Client: A methionine, side by side with another on a helix, marks the site on my target, a lipid/polyisoprenoid-binding YceI-like domain-containing protein from Gammaproteobacteria.

The target sequence: MMKTRFALACAAAATLSPLAQADWQVGPGSQVQFVSIKNNMIGEVSHFETLAGTVTDAGEVEVRVALDSVETNIGIRNERMKMMLFEVGLYPEAVITAQLDAEAIAAMSDGGVTNVALQIDLHGQTVTKNAELNVAVTDQGVSATTAQPILLTAAEFGLEGGVAALQEIAGLNAISRVIPVTVALQLVPAN

My starting design, a 90-residue minibinder: MEELLERILRYLKSKGYKNAEFFVDFLRFFLENKDAALRIYEKLKEEYPGNPLFIFISKVKEKGVKNEDDMIEAFIEFIRDISEKYKKYL

This is the structural model for those sequences.
Amino acid sequence: MMKTRFALACAAAATLSPLAQADWQVGPGSQVQFVSIKNNMIGEVSHFETLAGTVTDAGEVEVRVALDSVETNIGIRNERMKMMLFEVGLYPEAVITAQLDAEAIAAMSDGGVTNVALQIDLHGQTVTKNAELNVAVTDQGVSATTAQPILLTAAEFGLEGGVAALQEIAGLNAISRVIPVTVALQLVPAN
Amino acid sequence: MEELLERILRYLKSKGYKNAEFFVDFLRFFLENKDAALRIYEKLKEEYPGNPLFIFISKVKEKGVKNEDDMIEAFIEFIRDISEKYKKYL
Repeated sequence: MMKTRFALACAAAATLSPLAQADWQVGPGSQVQFVSIKNNMIGEVSHFETLAGTVTDAGEVEVRVALDSVETNIGIRNERMKMMLFEVGLYPEAVITAQLDAEAIAAMSDGGVTNVALQIDLHGQTVTKNAELNVAVTDQGVSATTAQPILLTAAEFGLEGGVAALQEIAGLNAISRVIPVTVALQLVPAN
Repeated sequence: MEELLERILRYLKSKGYKNAEFFVDFLRFFLENKDAALRIYEKLKEEYPGNPLFIFISKVKEKGVKNEDDMIEAFIEFIRDISEKYKKYL
């Protein structure tokens, strides 16, 4: 089993006492959902089963979404999306990175609403999206959820060909090229 | 079909492809959806020429695949081309 670790630039933090360790990791109950709209009339919510990630005290965020974990509640559709849309043999993960500013770091201690510039690497394209997040401090850690959906487009990630192919194989008249995404992260101490 | 897929899996693993299972699943998907995939290719290939499914189908058509050995050869050539393309940009 391979563990994801930050670069050795965090080695100084690894040599500190346990009290200096405040890094976070994505925990159980975390979810990434997206909405697909077919034939202009049918909205369906899908999600990814496998997420991993970390947040450091310095505000460095890295979240990885295993694209082969897509779940649409229809097995043939899951396979079509993996093979025709995401092309998971070539692009196994979506990678989201961010550097939290001082206000966002403070929200992890105080709670509140904050804005974060996300760098989303998906399907070989990197796009920046601003996300508004509700942050709540709980007994188990930190909850961060999208205050409103993040709107992605198929075009910005080179996914229009895959969407067109999915539309044809499913016999649909339309699949929306705008994809609302919602995120709920349950961040727990890394140790 | 499973015998063909097993032959390809063993071959890809012997050549060190770490994503061999995904490539075999891709071929299985194509073979199970061949008629639809060919119709999609004919309709969309001009608009989306870089789509890996269309690149593979183009290889199949160029070789004039007549049997399992032709299919294996076309698929391995496709994998080599795709892997080399993305290696170049990494």

Consultant: That is the target's M83, next to M84. The site also includes a loop from E87 to P92 and a helix from E160 to I169. All structures and outcomes here are computed, and none is a laboratory measurement.

Client: What does F26M do? F26, on the binder's helix 2, only grazes the target's M83.

Consultant: Predicted binding is reduced. M26 does settle against M83, and the binder's F22 and F29 gain contacts, but its Y48, I82 and Y86 lose their packing with the target's A164, L90 and Y91, respectively. Those losses may outweigh the gains. The starting design remains the baseline.

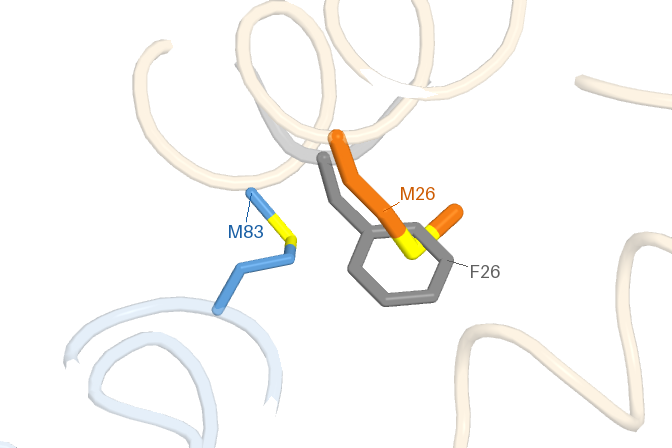
F26M beside the target's M83, with the old side chain in gray, the new one in orange and the target residue in blue. Here and below, any dashes link polar atoms that lie close in one sampled model; the text follows the consensus of the predictions, so the two can differ.

Client: How about F22K with F29W, both on helix 2? F22 lies against the target's D68, V88 and G89, and F29 against R80, M83 and M84.

Consultant: This design is a far better predicted binder and becomes the baseline. K22 forms a salt bridge with D68 and still touches V88, W29 covers both methionines, and the binder's F23 now reaches G89. Lysine plausibly suits the acidic neighbor, and a broad indole the flexible, nonpolar methionines, but the credit cannot be divided between the mutations.

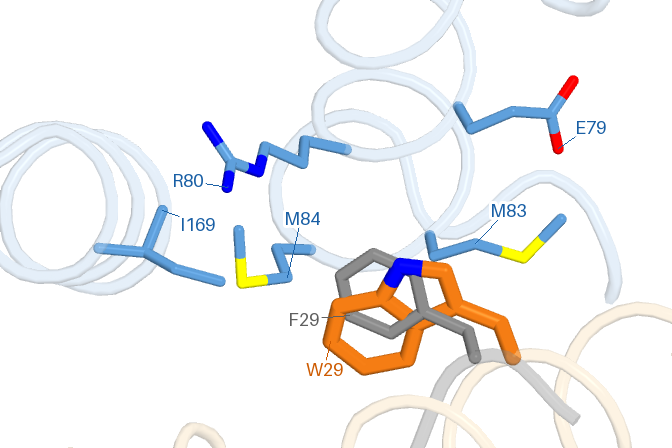
F29W with the target's E79, R80, M83, M84 and I169.

Client: Suppose K22N is paired with L44K. K22 has that bridge to D68, while L44, further along helix 2, rests on the target's A164.

Consultant: Predicted binding is greatly reduced, and the binder has no reliable placement. Neutral asparagine cannot form a salt bridge, and lysine brings charge to a nonpolar contact, so either could be responsible. Neither is kept.

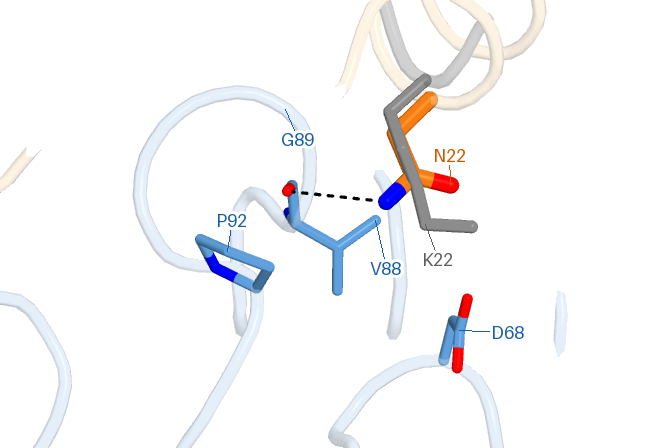
K22N with the target's D68, V88, G89 and P92.

Client: Y48, in a binder loop, leans on the target's E160, G161 and A164. What happens with Y48Q?

Consultant: It makes a much poorer predicted binder, so Y48 stays. The binder docks differently, with Q48 touching the target's E87 and hydrogen bonding to the backbone of M84. Glycine and alanine leave a shallow surface that probably suits a flat ring better than a flexible amide.

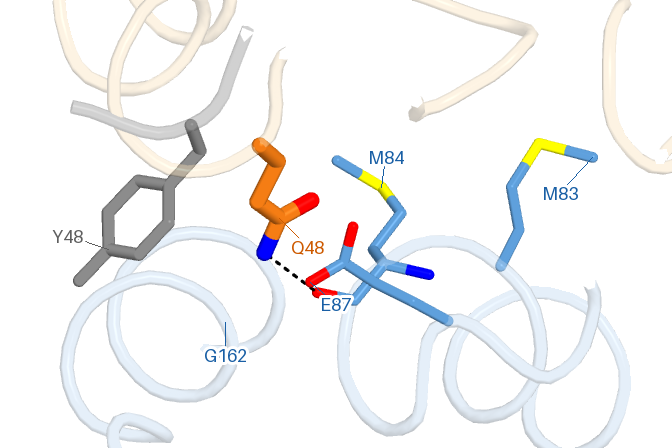
Y48Q with the target's M83, M84, E87 and G162, the old binder overlaid on the new pose.

Client: And K22N together with I40E? K22 meets the target's D68 and V88, and I40, on helix 2, sits against A165, E168 and I169.

Consultant: Predicted binding is sharply reduced, with no trustworthy pose, and the baseline stands. Besides removing the salt bridge, this design puts an acid at a largely nonpolar patch beside E168, which may repel it. K22N is common to both unsuccessful pairs, but neither isolates its effect.

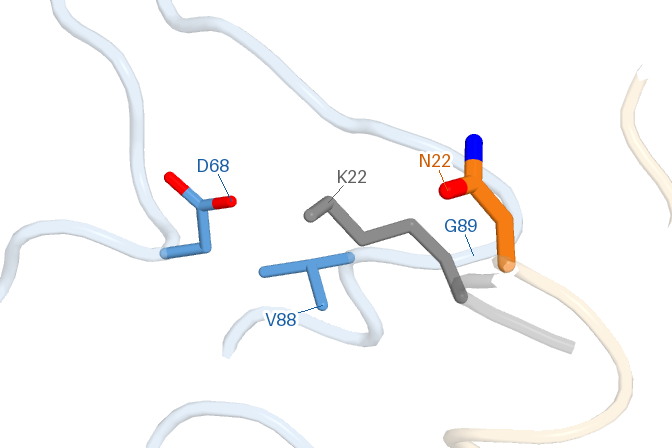
K22N overlaid on the earlier design's pose, near the target's D68, V88 and G89.

Client: On helix 4, Y86 touches the target's L90 and Y91 and hydrogen bonds to Y91. How does Y86G fare?

Consultant: It is a far poorer predicted binder and is dropped. No convincing complex emerges. Glycine removes the whole side chain and tends to loosen helices, and both effects could matter.

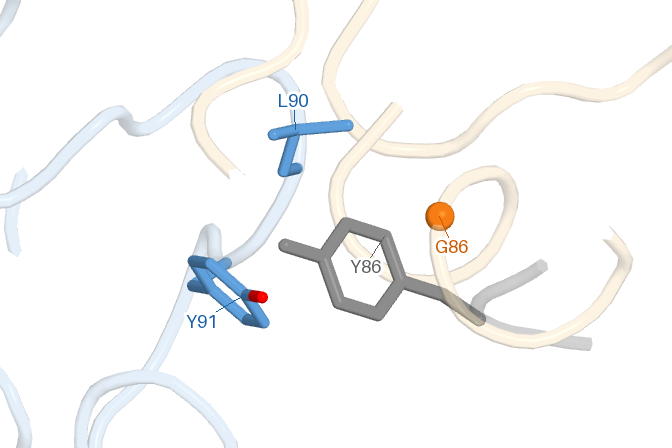
Y86G placed on the earlier design's pose, beside the target's L90 and Y91.

Client: I82, on the same helix, also contacts the target's L90. What about I82Q?

Consultant: Predicted binding is improved, and this mutation joins the baseline. Q82 still lies against L90, while the binder's L44 gains contact with the target's A165, and its L53 with M84. Glutamine may pack with its methylene groups while offering its amide to water, though the benefit could also come from the closer fit elsewhere.

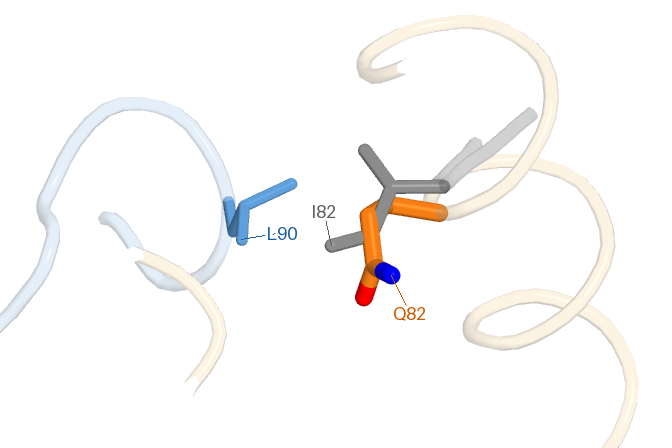
I82Q next to the target's L90.

Client: L53, on helix 3, has that contact with M84, plus a backbone hydrogen bond to the target's E87. What does L53M give?

Consultant: Predicted binding is essentially unchanged, so the baseline keeps L53. M53 makes the same contacts, which suggests that another nonpolar side chain of similar size can do the job.

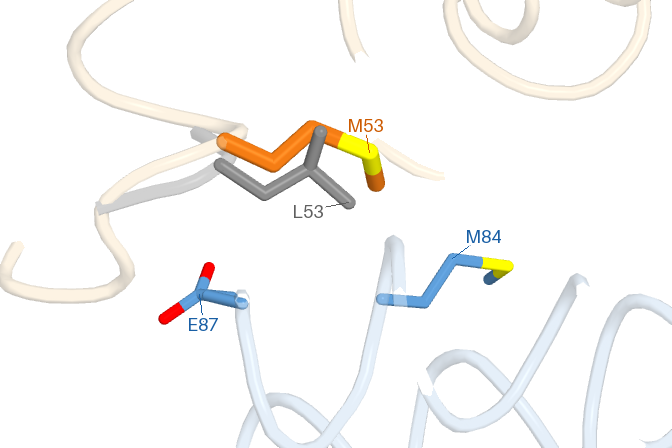
L53M with the target's M84 and E87.

Client: How about F78L? F78, on helix 4, hardly reaches the target's L90.

Consultant: The design is a much poorer predicted binder, with no dependable pose, and F78 stays. So faint a contact does not explain this. The ring might support the binder's own helix packing.

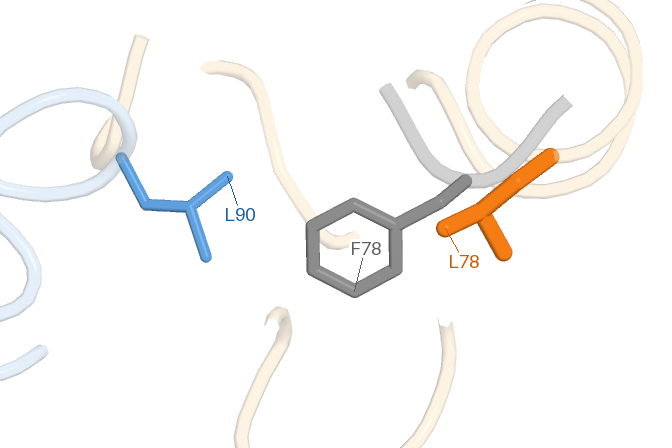
F78L overlaid on the earlier design's pose, near the target's L90.

Client: Consider N19L with A36Q. N19, in a binder loop, hydrogen bonds to the backbone of the target's G89, and A36, on helix 2, just brushes I169.

Consultant: Together they reduce predicted binding, and neither is carried forward. L19 lies against the target's L90 and P92, and Q36 against I169, but the hydrogen bond is gone. The new packing may not make up for it, although A36Q could also be at fault.

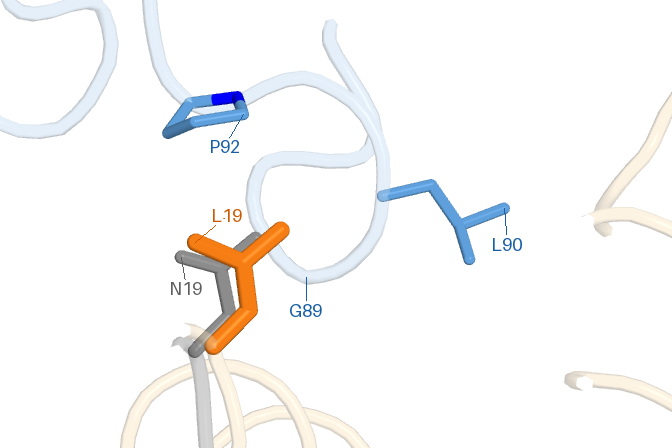
N19L with the target's G89, L90 and P92.

Client: What of F23I with F78I? F23, on helix 2, covers the target's G89 and L90, and F78 has its faint touch on L90.

Consultant: Predicted binding is greatly reduced, and the placement becomes uncertain. Smaller, branched isoleucines may fail to fill the space of the rings, whether at the target's loop or within the binder. That fits F78L, but leaves the separate cost of F23I unknown. Both phenylalanines stay.

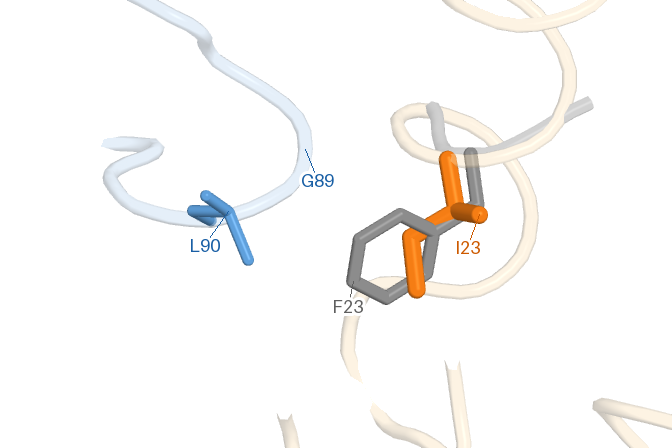
F23I placed on the earlier design's pose, by the target's G89 and L90.

Client: Returning to L53, with its contacts to the target's M84 and E87, what does L53R do?

Consultant: A far poorer predicted binder results, without a credible pose, so it is set aside. Although E87 offers an opposite charge, L53 bonds to it through the backbone. The side chain meets M84, probably a poor partner for a long, charged arginine.

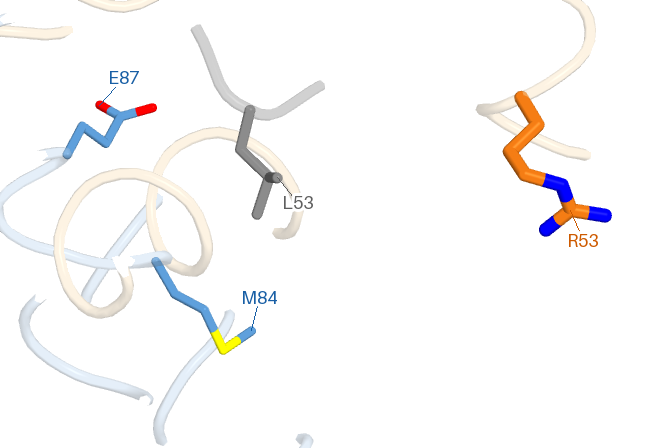
L53R overlaid on the earlier design's pose, with the target's M84 and E87.

Client: And Y86F? In the current baseline, the binder's Y86 simply rests against the target's Y91.

Consultant: Predicted binding is strongly reduced, and tyrosine stays. The binder shifts, leaving F86 without a consistent target contact. Only the hydroxyl is removed, so it appears to matter, in keeping with Y86G. The earlier hydrogen bond to Y91 is not seen in this baseline, however, so the reason is uncertain.

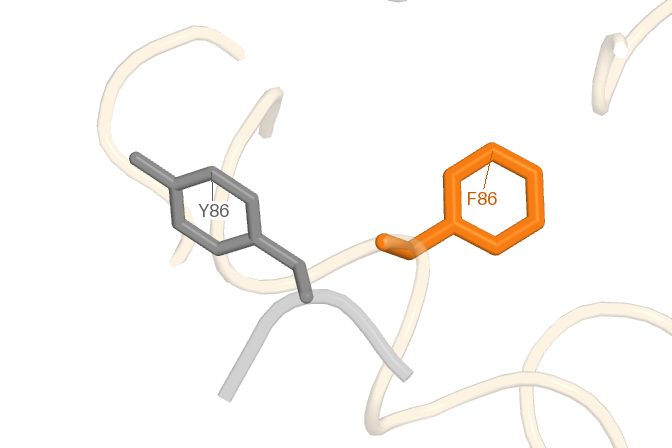
Y86F with the old binder overlaid on the new pose and no target residue near enough to draw.

Client: What about Y48G, where the binder's loop meets the target's E160, G161 and A164?

Consultant: That design is a much poorer predicted binder and is not kept. It cannot be placed with confidence. Taken with Y48Q, this suggests that the ring helps hold the binder on the target's helix.

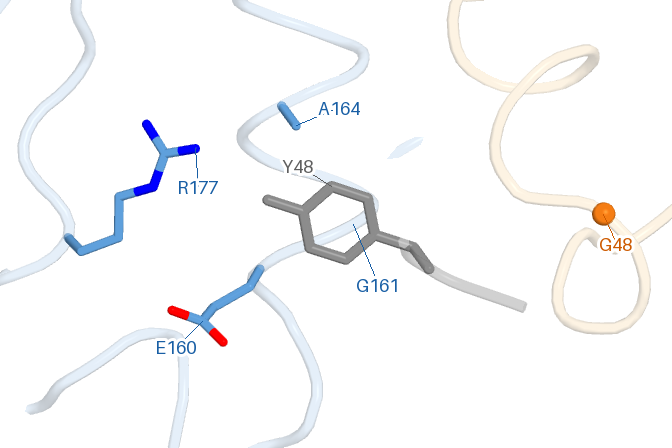
Y48G placed on the earlier design's pose, with the target's E160, G161, A164 and R177.

Client: P52, on helix 3, nestles against the target's E87 and L90. How does P52F do?

Consultant: Predicted binding is heavily reduced, so proline remains. The pose moves, F52 finds no lasting partner, and the binder's L44, L53 and Q82 lose the target's A165, M84 and L90, respectively. The bulky ring probably does not fit, and proline may also shape the start of the helix.

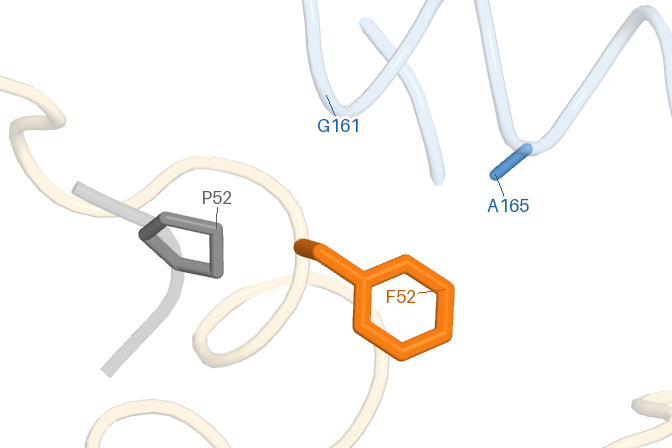
P52F with the target's G161 and A165, the old binder overlaid on the new pose.

Client: What happens with L53E, at the leucine that meets the target's M84 and E87?

Consultant: It is a far poorer predicted binder, with no reliable pose, and the baseline holds. Glutamate may be repelled by E87, but since arginine also fares badly and methionine is tolerated, the simpler inference is that M84 needs a nonpolar neighbor.

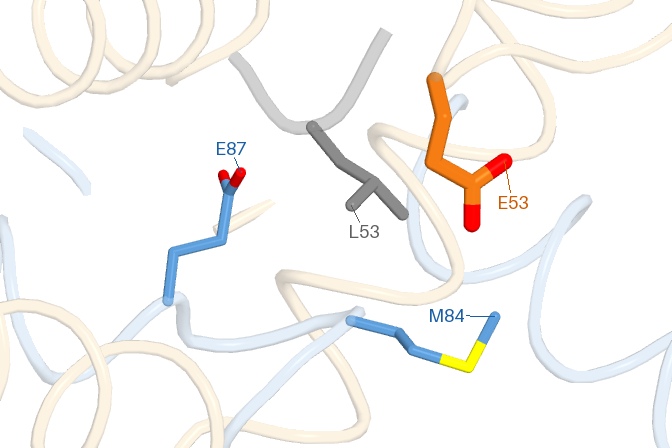
L53E overlaid on the earlier design's pose, beside the target's M84 and E87.

Client: Which design comes out best overall?

Consultant: The one carrying F22K, F29W and I82Q. It is a far better predicted binder than the start, and its interface is modelled with confidence.

Its sequence: MEELLERILRYLKSKGYKNAEKFVDFLRWFLENKDAALRIYEKLKEEYPGNPLFIFISKVKEKGVKNEDDMIEAFIEFIRDQSEKYKKYL

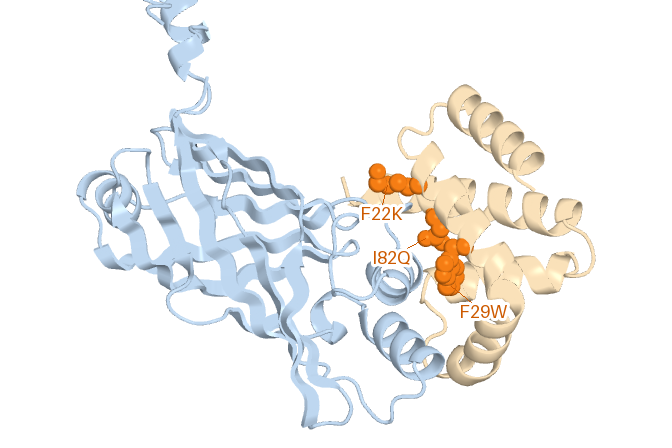
The whole final complex, with the target in pale blue, the binder in pale orange and the side chains from F22K, F29W and I82Q as orange spheres.

Client: So what does this target want from a binder?

Consultant: The predictions favor nonpolar cover for the target's M83 and M84, from F26, W29 and leucine or methionine at binder position 53. They also favor K22 opposite the target's D68, though K22 and W29 are supported only as a pair. Along the target's E87 to P92 loop, the preferred binder offers a hydrogen bond from N19, an aromatic F23, a compact P52, glutamine at 82 and tyrosine at 86. Against the target's E160 to I169 helix, it presents the ring of Y48 and the nonpolar I40 and L44, with K43 forming a salt bridge to E168.

The predictions argue against charge at binder position 53, bulk at 52, and giving up the ring at 26 or 48 or the hydroxyl at 86. Charge at 40 or 44 looks risky too, on the evidence of paired mutations only. They also favor leaving F78 in place, however little of the target it touches.